The target was the bacterial large ribosomal subunit protein uL18.

Target sequence: MEKKLNKKENRQRRAGRVRSRILGTAQRPRLSVFRSNRAIFLQLIDDQRGQTLVAASDAKMKGKNKMQRAQMVGAELAKLAQAKKIKQVVFDRGGYRFHGRVKAAAEGARQGGLVF

Starting nanobody (VHH), numbered sequentially along the chain: QLQLQESGPGLVKPSETLSLTCTVSGGSVSGDDYSNGWIRQPPGKGLEWIGHIFHGGGTNYNPSLENRVTISVDTSKNQFSLKLSSVTAADTAVYYCARVEFSPPFSQHRGQGTLVTVSS

The predicted pose of the binder on its target:
């Protein structure tokens, strides 16, 4: 029980240490990941202007497994980024381990042309 | 058309909790293809992203603030809220509610902003 109740707190603690060094700009925005049990949400954030430059999610996707959808969301984010002439990003895994759907989304974004 | 309006006290004492509400009109606060959140701008300074809340209640917070921030949704009132605990003068800012819609083409909205001053 306590371990499950502390899982969110541990993720937040890890994210705090990592994210203080990974702020995004317009030229090199922060690729932010939020992962729920049902969906993955990606944003490219300009932290200097408090603005999301592009965003994508698998919340409305049908027919594929979560890993395939995560990879597709990463590729879609990269496509949207290219339309805005964004190529370099800073990856912010949000306290998640680089594994599973988070890894799949990052791989999709790299395959779609984002550099990080 | 979608509109976001901030409301709440303009003055908060140090060590207390800053509490703001964003009322959504022309659309729903709840849906699995957007996130709602908060941004702030201290006087004369740049904007700072605070955090967002997603459908189902999950949140993503700015790490420099996450120990003090709670964002929540009240679907019955079509509102979402910010609570920032243990405030100091450094938390004085114009606070904006915001929304990112993830369905293509993505879009974002921002309210008009409300000044909150932290002072004795």
């Amino acid at each position: 029980m306590e371990k499950k109740l502390n899982k969110k707190e541990n993720r937040q603690r890890r994210a705090g240490r990592v994210r203080s060094r990974i702020l995004g700009t317009a030229q090199r925005p922060r690729l932010s990941v939020f992962r729920s049990n049902r969906a993955i949400f990606l944003q490219l954030i300009d932290d200097q202007r408090g603005q999301t430059l592009v965003a994508a999610s698998d919340a409305k996707m049908k027919g594929k497994n979560k890993m395939q959808r995560a990879q597709m969301v990463g590729a879609e984010l990269a496509k949207l980024a290219q339309a805005k002439k964004i190529k370099q990003v800073v990856f912010d895994r949000g306290g998640y381990r680089f594994h599973g759907r988070v890894k799949a989304a990052a791989e999709g974004a790299r395959q779609g042309g984002l550099v990080f | 058309q979608l509109q976001l309006q901030e409301s709440g006290p303009g003055l908060v004492k140090p060590s207390e909790t800053l509490s703001l509400t964003c009322t959504v009109s022309g659309g729903s606060v709840s849906g699995d293809d957007y996130s709602n959140g908060w941004i702030r701008q201290p006087p004369g300074k740049g904007l700072e992203w605070i955090g967002h809340i997603f459908h189902g209640g999950g949140t993503n917070y700015n790490p420099s603030l996450e120990n003090r921030v709670t964002i929540s949704v009240d679907t019955s009132k079509n509102q979402f809220s910010l609570k920032l605990s243990s405030v100091t003068a450094a938390d004085t800012a114009v606070y904006y509610c915001a929304r990112v819609e993830f369905s293509p083409p993505f879009s974002q909205h921002r309210g008009q902003g409300t000044l909150v001053t932290v002072s004795s």

All structures and changes in binding described here were predicted computationally, and none was confirmed by measurement.

The binder replacements F54T in CDR2 and V100D in CDR3 together greatly reduced predicted binding. In the starting design, which served as the parent, Phe54 lay against target Phe34 and Phe41, and Val100 against target Thr52. The variant could not be placed reliably on the target. Losing an aromatic ring and putting a charge at a packed position could each have been costly, but their effects were not separated.

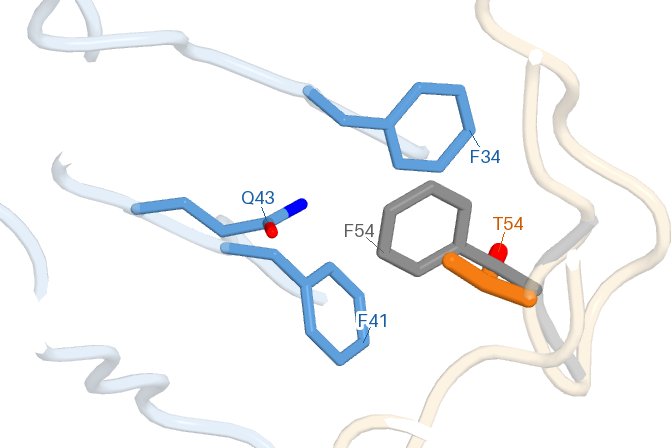
F54T laid onto the parent's pose near target Phe34, Phe41 and Gln43, with the old side chain in gray, the new one in orange and target residues in blue. Dashes in these pictures mark polar contacts in a single prediction; a bond that most other predictions lack is treated as absent in the text.

With S107T and Q108E in CDR3, the modelled grip on the target was looser than before. Binder position 107 made no consistent contact as either serine or threonine. Gln108 had rested on target Thr52 and hydrogen-bonded to its backbone, whereas Glu108 only grazed target Gln51 and Thr52, perhaps because a carboxylate cannot donate a hydrogen bond as an amide can. Elsewhere, binder Phe106 lost contact with target Val54, and the salt bridge to target Lys60 passed from binder Asp32 to Asp33.

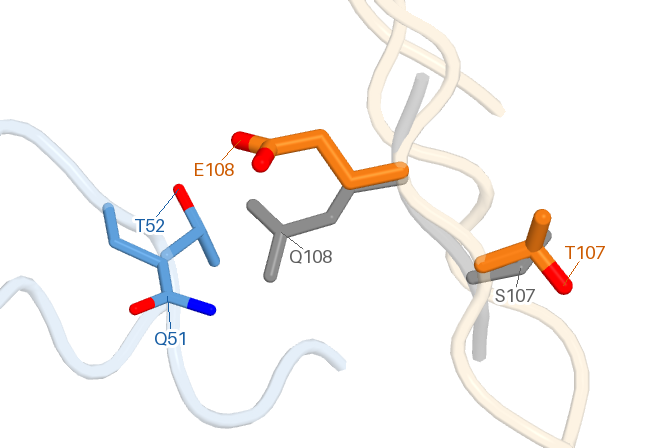
Q108E and S107T, shown with target Gln51 and Thr52.

Judged against the parent, the variant carrying Y61L in CDR2 and V100N had a far looser predicted hold. Binder Tyr61 had only brushed target Gln12 and Arg19, while Val100 had packed against target Thr52. No dependable model of the new complex emerged. Polar asparagine may have been a poor substitute for valine's compact hydrocarbon surface, although Y61L could also have contributed.

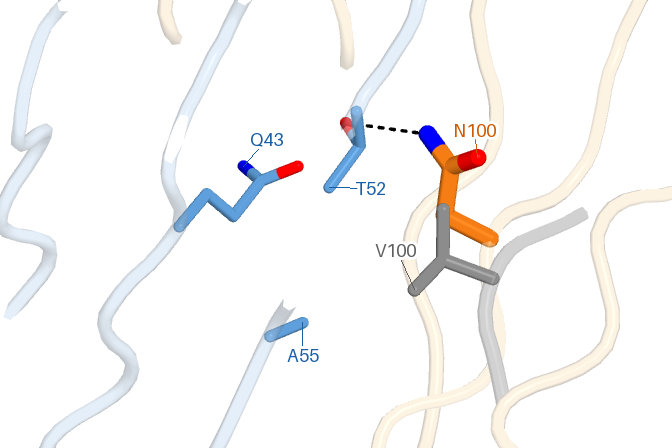
V100N, shown with target Gln43, Thr52 and Ala55.

D32G in CDR1, combined with V100L, was predicted to leave the nanobody much less able to bind. Glycine removed the carboxylate that had paired with target Lys60, and leucine lengthened the side chain facing target Thr52 while keeping it nonpolar. The binding arrangement became uncertain, so crowding by leucine could not be distinguished from loss of the salt bridge or a more flexible CDR1.

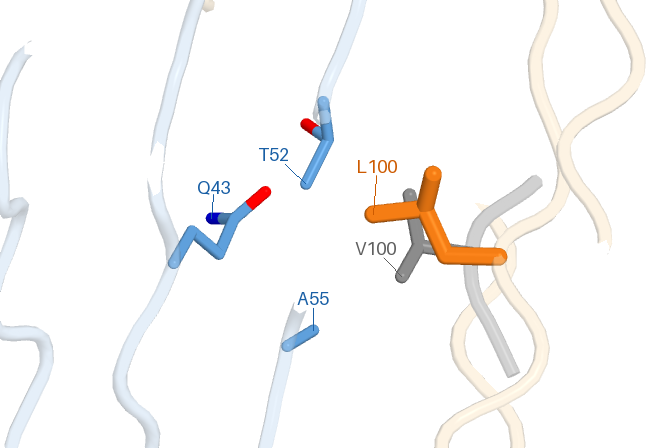
V100L beside target Gln43, Thr52 and Ala55.

Versus the parent, the variant with D33N in CDR1 and Q108L was computed to be much the weaker binder. Binder Asp33 had lain against target Lys60, and its replacement removed a negative charge near that lysine. Leucine could not reproduce the side-chain hydrogen bonding of Gln108, which had engaged the backbone of target Thr52. Either loss might have mattered, but the complex was too uncertain to show new contacts.

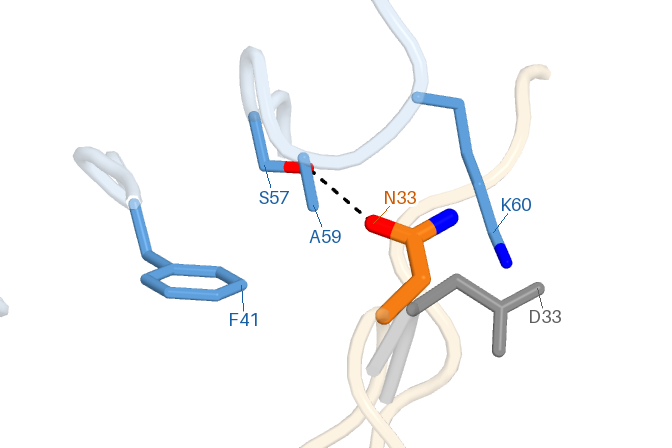
D33N, shown with target Phe41, Ser57, Ala59 and Lys60.

The effect of T59Q in CDR2 together with V100Q was a sharp fall in predicted binding. Binder Thr59 had made only glancing contact with target Lys8, Arg11 and Phe34. Glutamine at position 100 put a longer, polar side chain where valine had met target Thr52. The variant had no well-defined position on the target, and the recurrence of this result with different partner replacements suggested that Val100 was hard to replace.

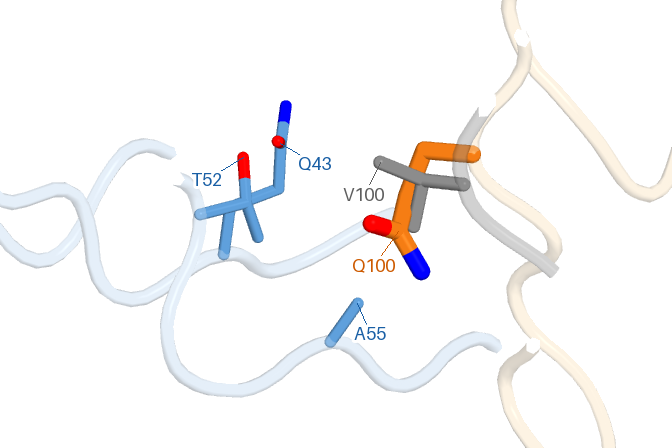
V100Q near target Gln43, Thr52 and Ala55.

The modelled grip of the F54L and F106N variant was far looser than before. In the parent, Phe106 of CDR3 had spread across target Thr52, Leu53, Val54 and Ala55, while Phe54 had met target Phe34 and Phe41. The variant gave up both rings and yielded no trustworthy complex, plausibly because too much nonpolar packing surface had gone.

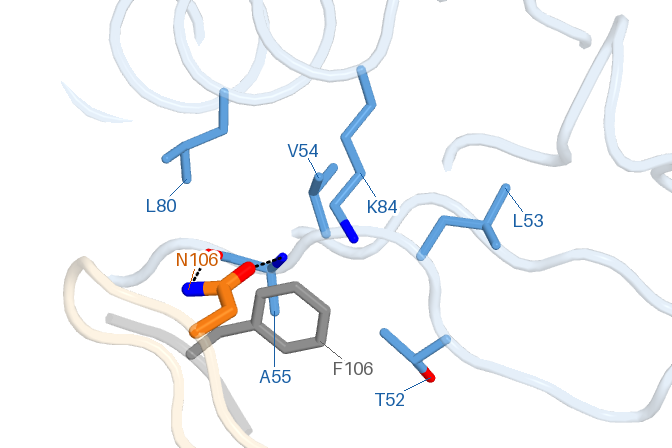
F106N, shown with target Thr52 to Ala55, Leu80 and Lys84.

Compared with the parent, the variant bearing N60D in CDR2 and Q108F was expected to hold the target far more loosely. Binder Asn60 had hydrogen-bonded to target Ser32, and Gln108 to the backbone of target Thr52. The replacements turned one neutral amide into an acid and the other into a bulky ring. Either could have upset these polar contacts, though no reliable structure was available to show how.

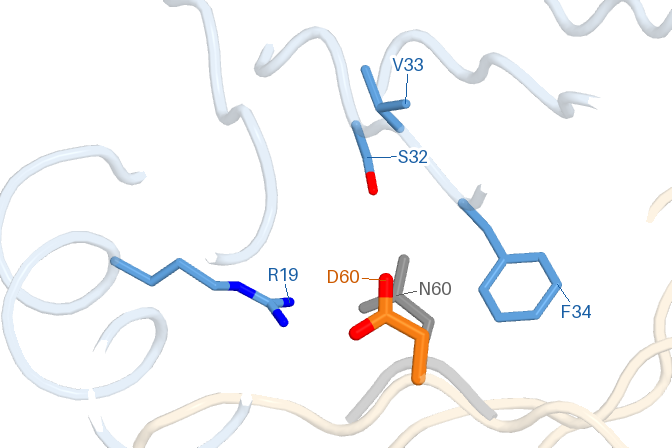
N60D laid onto the parent's pose, with target Arg19, Ser32, Val33 and Phe34.

F54W with F106D was predicted to leave the binder far less able to engage the target. Tryptophan kept an aromatic surface for target Phe34 and Phe41 but needed more room. Aspartate introduced a charge where binder Phe106 had covered the largely nonpolar target stretch from Thr52 to Ala55. The variant's placement was unresolved, and because burying that charge might alone have explained the result, tryptophan could not be judged separately.

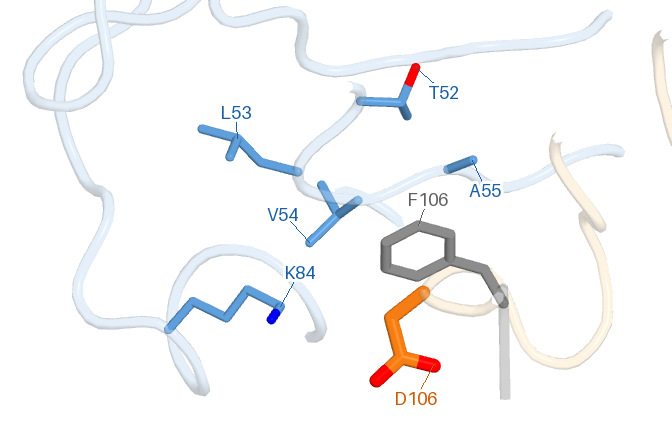
F106D laid onto the parent's pose, with target Thr52 to Ala55 and Lys84.

Set against the parent, the Y61W and V100A variant was modelled as a much weaker binder. Tryptophan enlarged a binder residue that had scarcely reached target Gln12 and Arg19, and alanine trimmed the side chain resting on target Thr52. Again, no credible complex was found. Smaller, larger, polar and charged substitutes for Val100 had now all accompanied large losses, suggesting a close fit for valine, although none was tested alone.

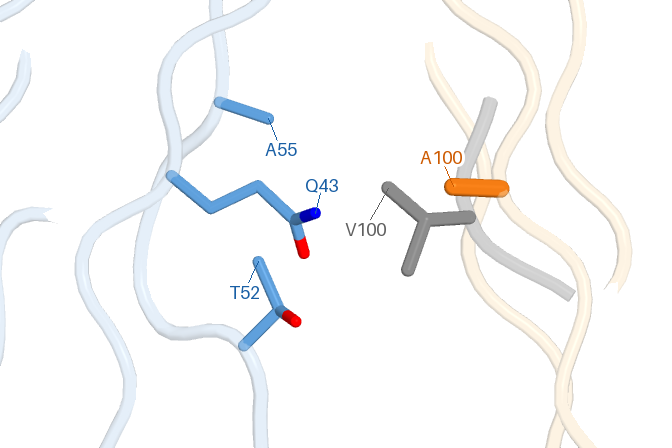
V100A, shown with target Gln43, Thr52 and Ala55.

Between the D33T and N60K variant and the parent, the advantage in predicted binding went to the variant. Binder Thr33 lay against target Lys60 much as aspartate had. The binder's own new Lys60 exchanged asparagine's hydrogen bond to target Ser32 for a salt bridge with target Asp92, and it also packed against target Val33 and hydrogen-bonded to its backbone. Framework Trp49 gained a hydrogen bond to the backbone of target Gly50. Lysine's reach and positive charge offered a plausible explanation, though D33T may have shared in the gain. Both replacements were carried forward.

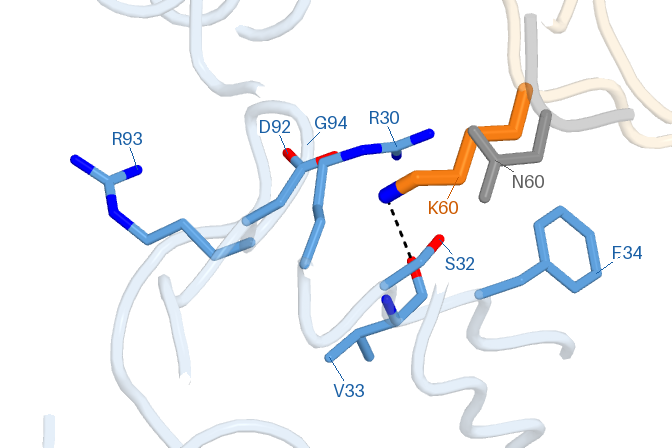
N60K among target Arg30, Ser32, Val33, Phe34, Asp92, Arg93 and Gly94.

Adding N36L in CDR1 and H55Y in CDR2 boosted predicted binding. Neither position made lasting contact with the target before or after replacement. In the binder framework, Arg110 gained a hydrogen bond to the backbone of target Arg49, while Trp49 lost its bond to target Gly50. Direct contacts did not explain the improvement, which may have reflected a change in loop support or shape. This variant became the parent.

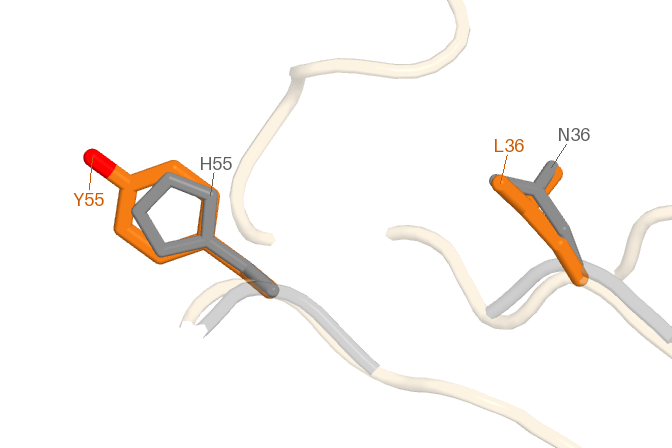
H55Y and N36L, with no target residue close enough to be drawn.

With F54V and K60F, the computed grip was much looser than before. Valine removed the ring that had met target Phe34 and Phe41. Phenylalanine at binder position 60 could supply neither lysine's salt bridge to target Asp92 nor its hydrogen bond to the backbone of target Val33. The variant could not be positioned with confidence, consistent with disruption at either site or both.

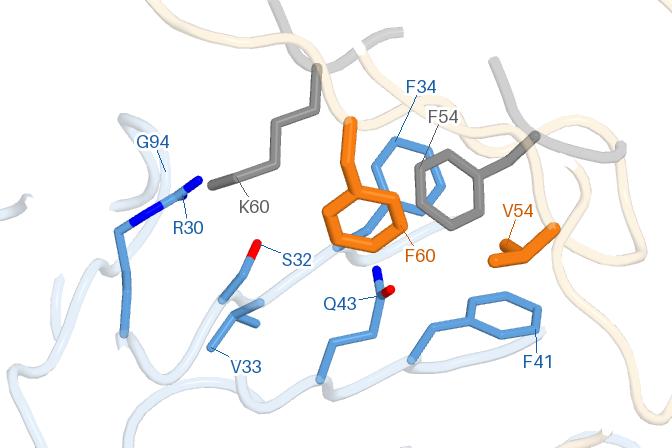
K60F and F54V, shown with target Arg30, Ser32, Val33, Phe34, Phe41, Gln43 and Gly94.

F54Y with F106M was predicted to leave the nanobody better able to bind. Binder Tyr54 preserved the packing against target Phe34 and Phe41 and added a hydrogen bond to target Gln43, presumably through its hydroxyl. Met106 retained contact with target Thr52 and Ala55 but no longer covered Leu53 and Val54. The added bond may have outweighed the narrower packing, or flexible methionine may have fitted more comfortably. Both replacements were kept in the new parent.

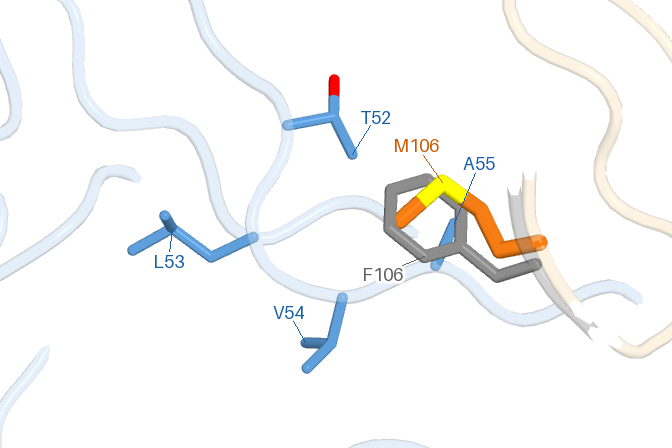
F106M beside target Thr52, Leu53, Val54 and Ala55.

Versus this parent, the Y54F and K60D variant was predicted to be by far the weaker binder. Binder Phe54 still met target Phe34 and Phe41 but lacked the hydrogen bond to Gln43. Binder Lys60 had formed a salt bridge with target Asp92 and bonded to the backbones of Val33 and Asp92, whereas Asp60 merely skimmed target Ser32 and Phe34. The nanobody also shifted on the target. A short acid probably suited this site poorly, lacking lysine's reach and sharing the charge of target Asp92.

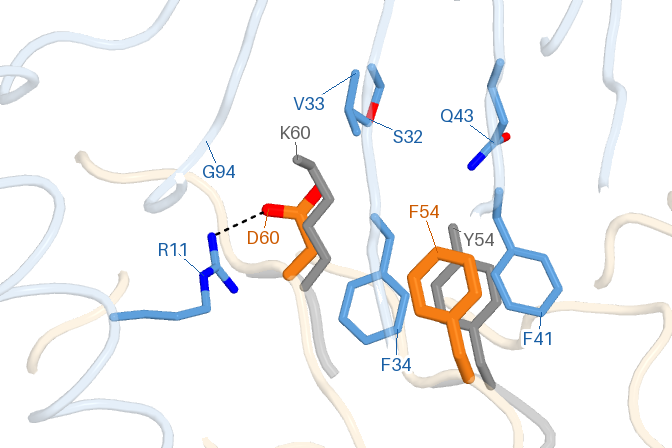
K60D and Y54F, shown with target Arg11, Ser32, Val33, Phe34, Phe41, Gln43 and Gly94.

For the CDR3 replacements F102I and Q108Y, the advantage in predicted binding lay with the parent. Binder Phe102 had spanned target Phe41, Gln43, Ala55, Ala56 and Ser57, and the smaller isoleucine let go of Gln43 and Ala56. Tyr108 still lay against target Gln51 and Thr52, but hydrogen-bonded to the backbone of Gly50 instead of Thr52.

Other contacts rearranged. Binder Asp32, Ser35 and Trp49 gained packing against target Ala59, Phe41 and Ile45, respectively. Meanwhile, Trp49 left target Arg30, Met106 left target Ala55, and binder Lys60 lost its bond to the backbone of target Asp92. The gains apparently did not compensate for the losses.

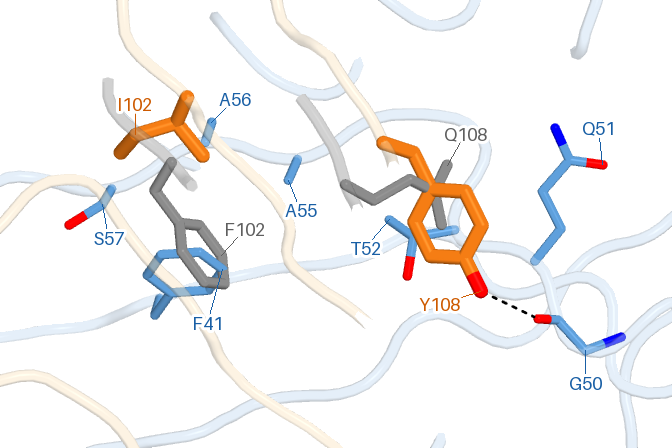
F102I and Q108Y, shown with target Phe41, Gly50 to Thr52 and Ala55 to Ser57.

Introducing Y34V in CDR1 along with Q108I reduced predicted binding severely. Binder position 34 had no stable target contact in either form. Ile108 still touched target Thr52 but lacked glutamine's hydrogen bond to that residue's backbone and its packing against target Gln51. Binder Met106 also lost contact with Thr52. Weaker attachment of CDR3 to this strand was a likely contributor, although an indirect effect of Y34V could not be excluded.

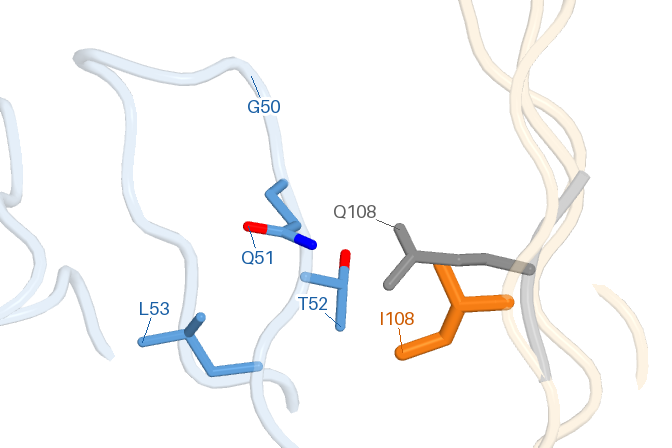
Q108I near target Gly50, Gln51, Thr52 and Leu53.

The modelled grip of the K60D and M106F variant was far looser than the parent's. Binder Phe106 again covered target Thr52 through Ala55, and framework Trp49 moved from target Arg30 to Gly50. Binder Asp60 hydrogen-bonded to target Ser32 but lost lysine's interactions with target Val33 and Asp92. Since Phe106 had been accommodated in earlier parents, and every variant with Asp60 had fared badly, the charge reversal was the more likely cause, though it was not isolated.

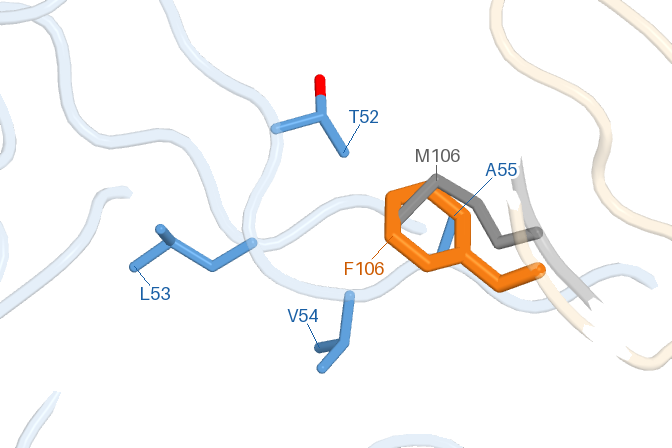
M106F, shown with target Thr52, Leu53, Val54 and Ala55.

The best design overall carried D33T, N36L, F54Y, H55Y, N60K and F106M. It was predicted to bind far better than the starting nanobody, and its interface was modelled with confidence.

Final sequence: QLQLQESGPGLVKPSETLSLTCTVSGGSVSGDTYSLGWIRQPPGKGLEWIGHIYYGGGTKYNPSLENRVTISVDTSKNQFSLKLSSVTAADTAVYYCARVEFSPPMSQHRGQGTLVTVSS

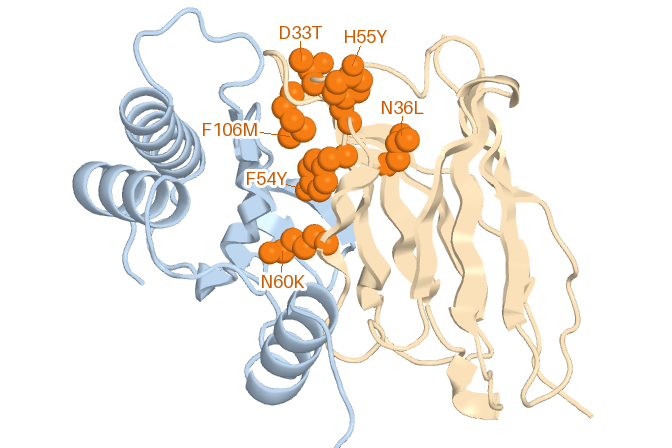
The whole final complex, with the target in pale blue, the binder in pale orange and side chains that differ from the start as orange spheres.

Because replacements were made in pairs, the preferences of individual positions remained inferences. In CDR2, the predictions favored a long, positive side chain at binder position 60, where lysine reached target Asp92 and the backbone of Val33. At position 54 they favored a tyrosine, able to pack against target Phe34 and Phe41 while hydrogen-bonding to Gln43. In CDR3, they favored a compact valine at 100 against target Thr52, a broad phenylalanine at 102 across target Phe41, Gln43 and Ala55 to Ser57, a nonpolar methionine or phenylalanine at 106, and a glutamine at 108 bonded to the backbone of target Thr52.

Around this core, binder Asp32 and Thr33 engaged target Lys60, and framework Ile39, Leu47, Trp49, Pro63 and Arg110 extended the interface. Leu36 and Tyr55 were favored as a pair despite making no steady contact. The predictions disfavored variants that replaced Val100 or Gln108, put an acid or phenylalanine at 60, removed the ring at 54 or 102, or placed a polar or charged side chain at 106.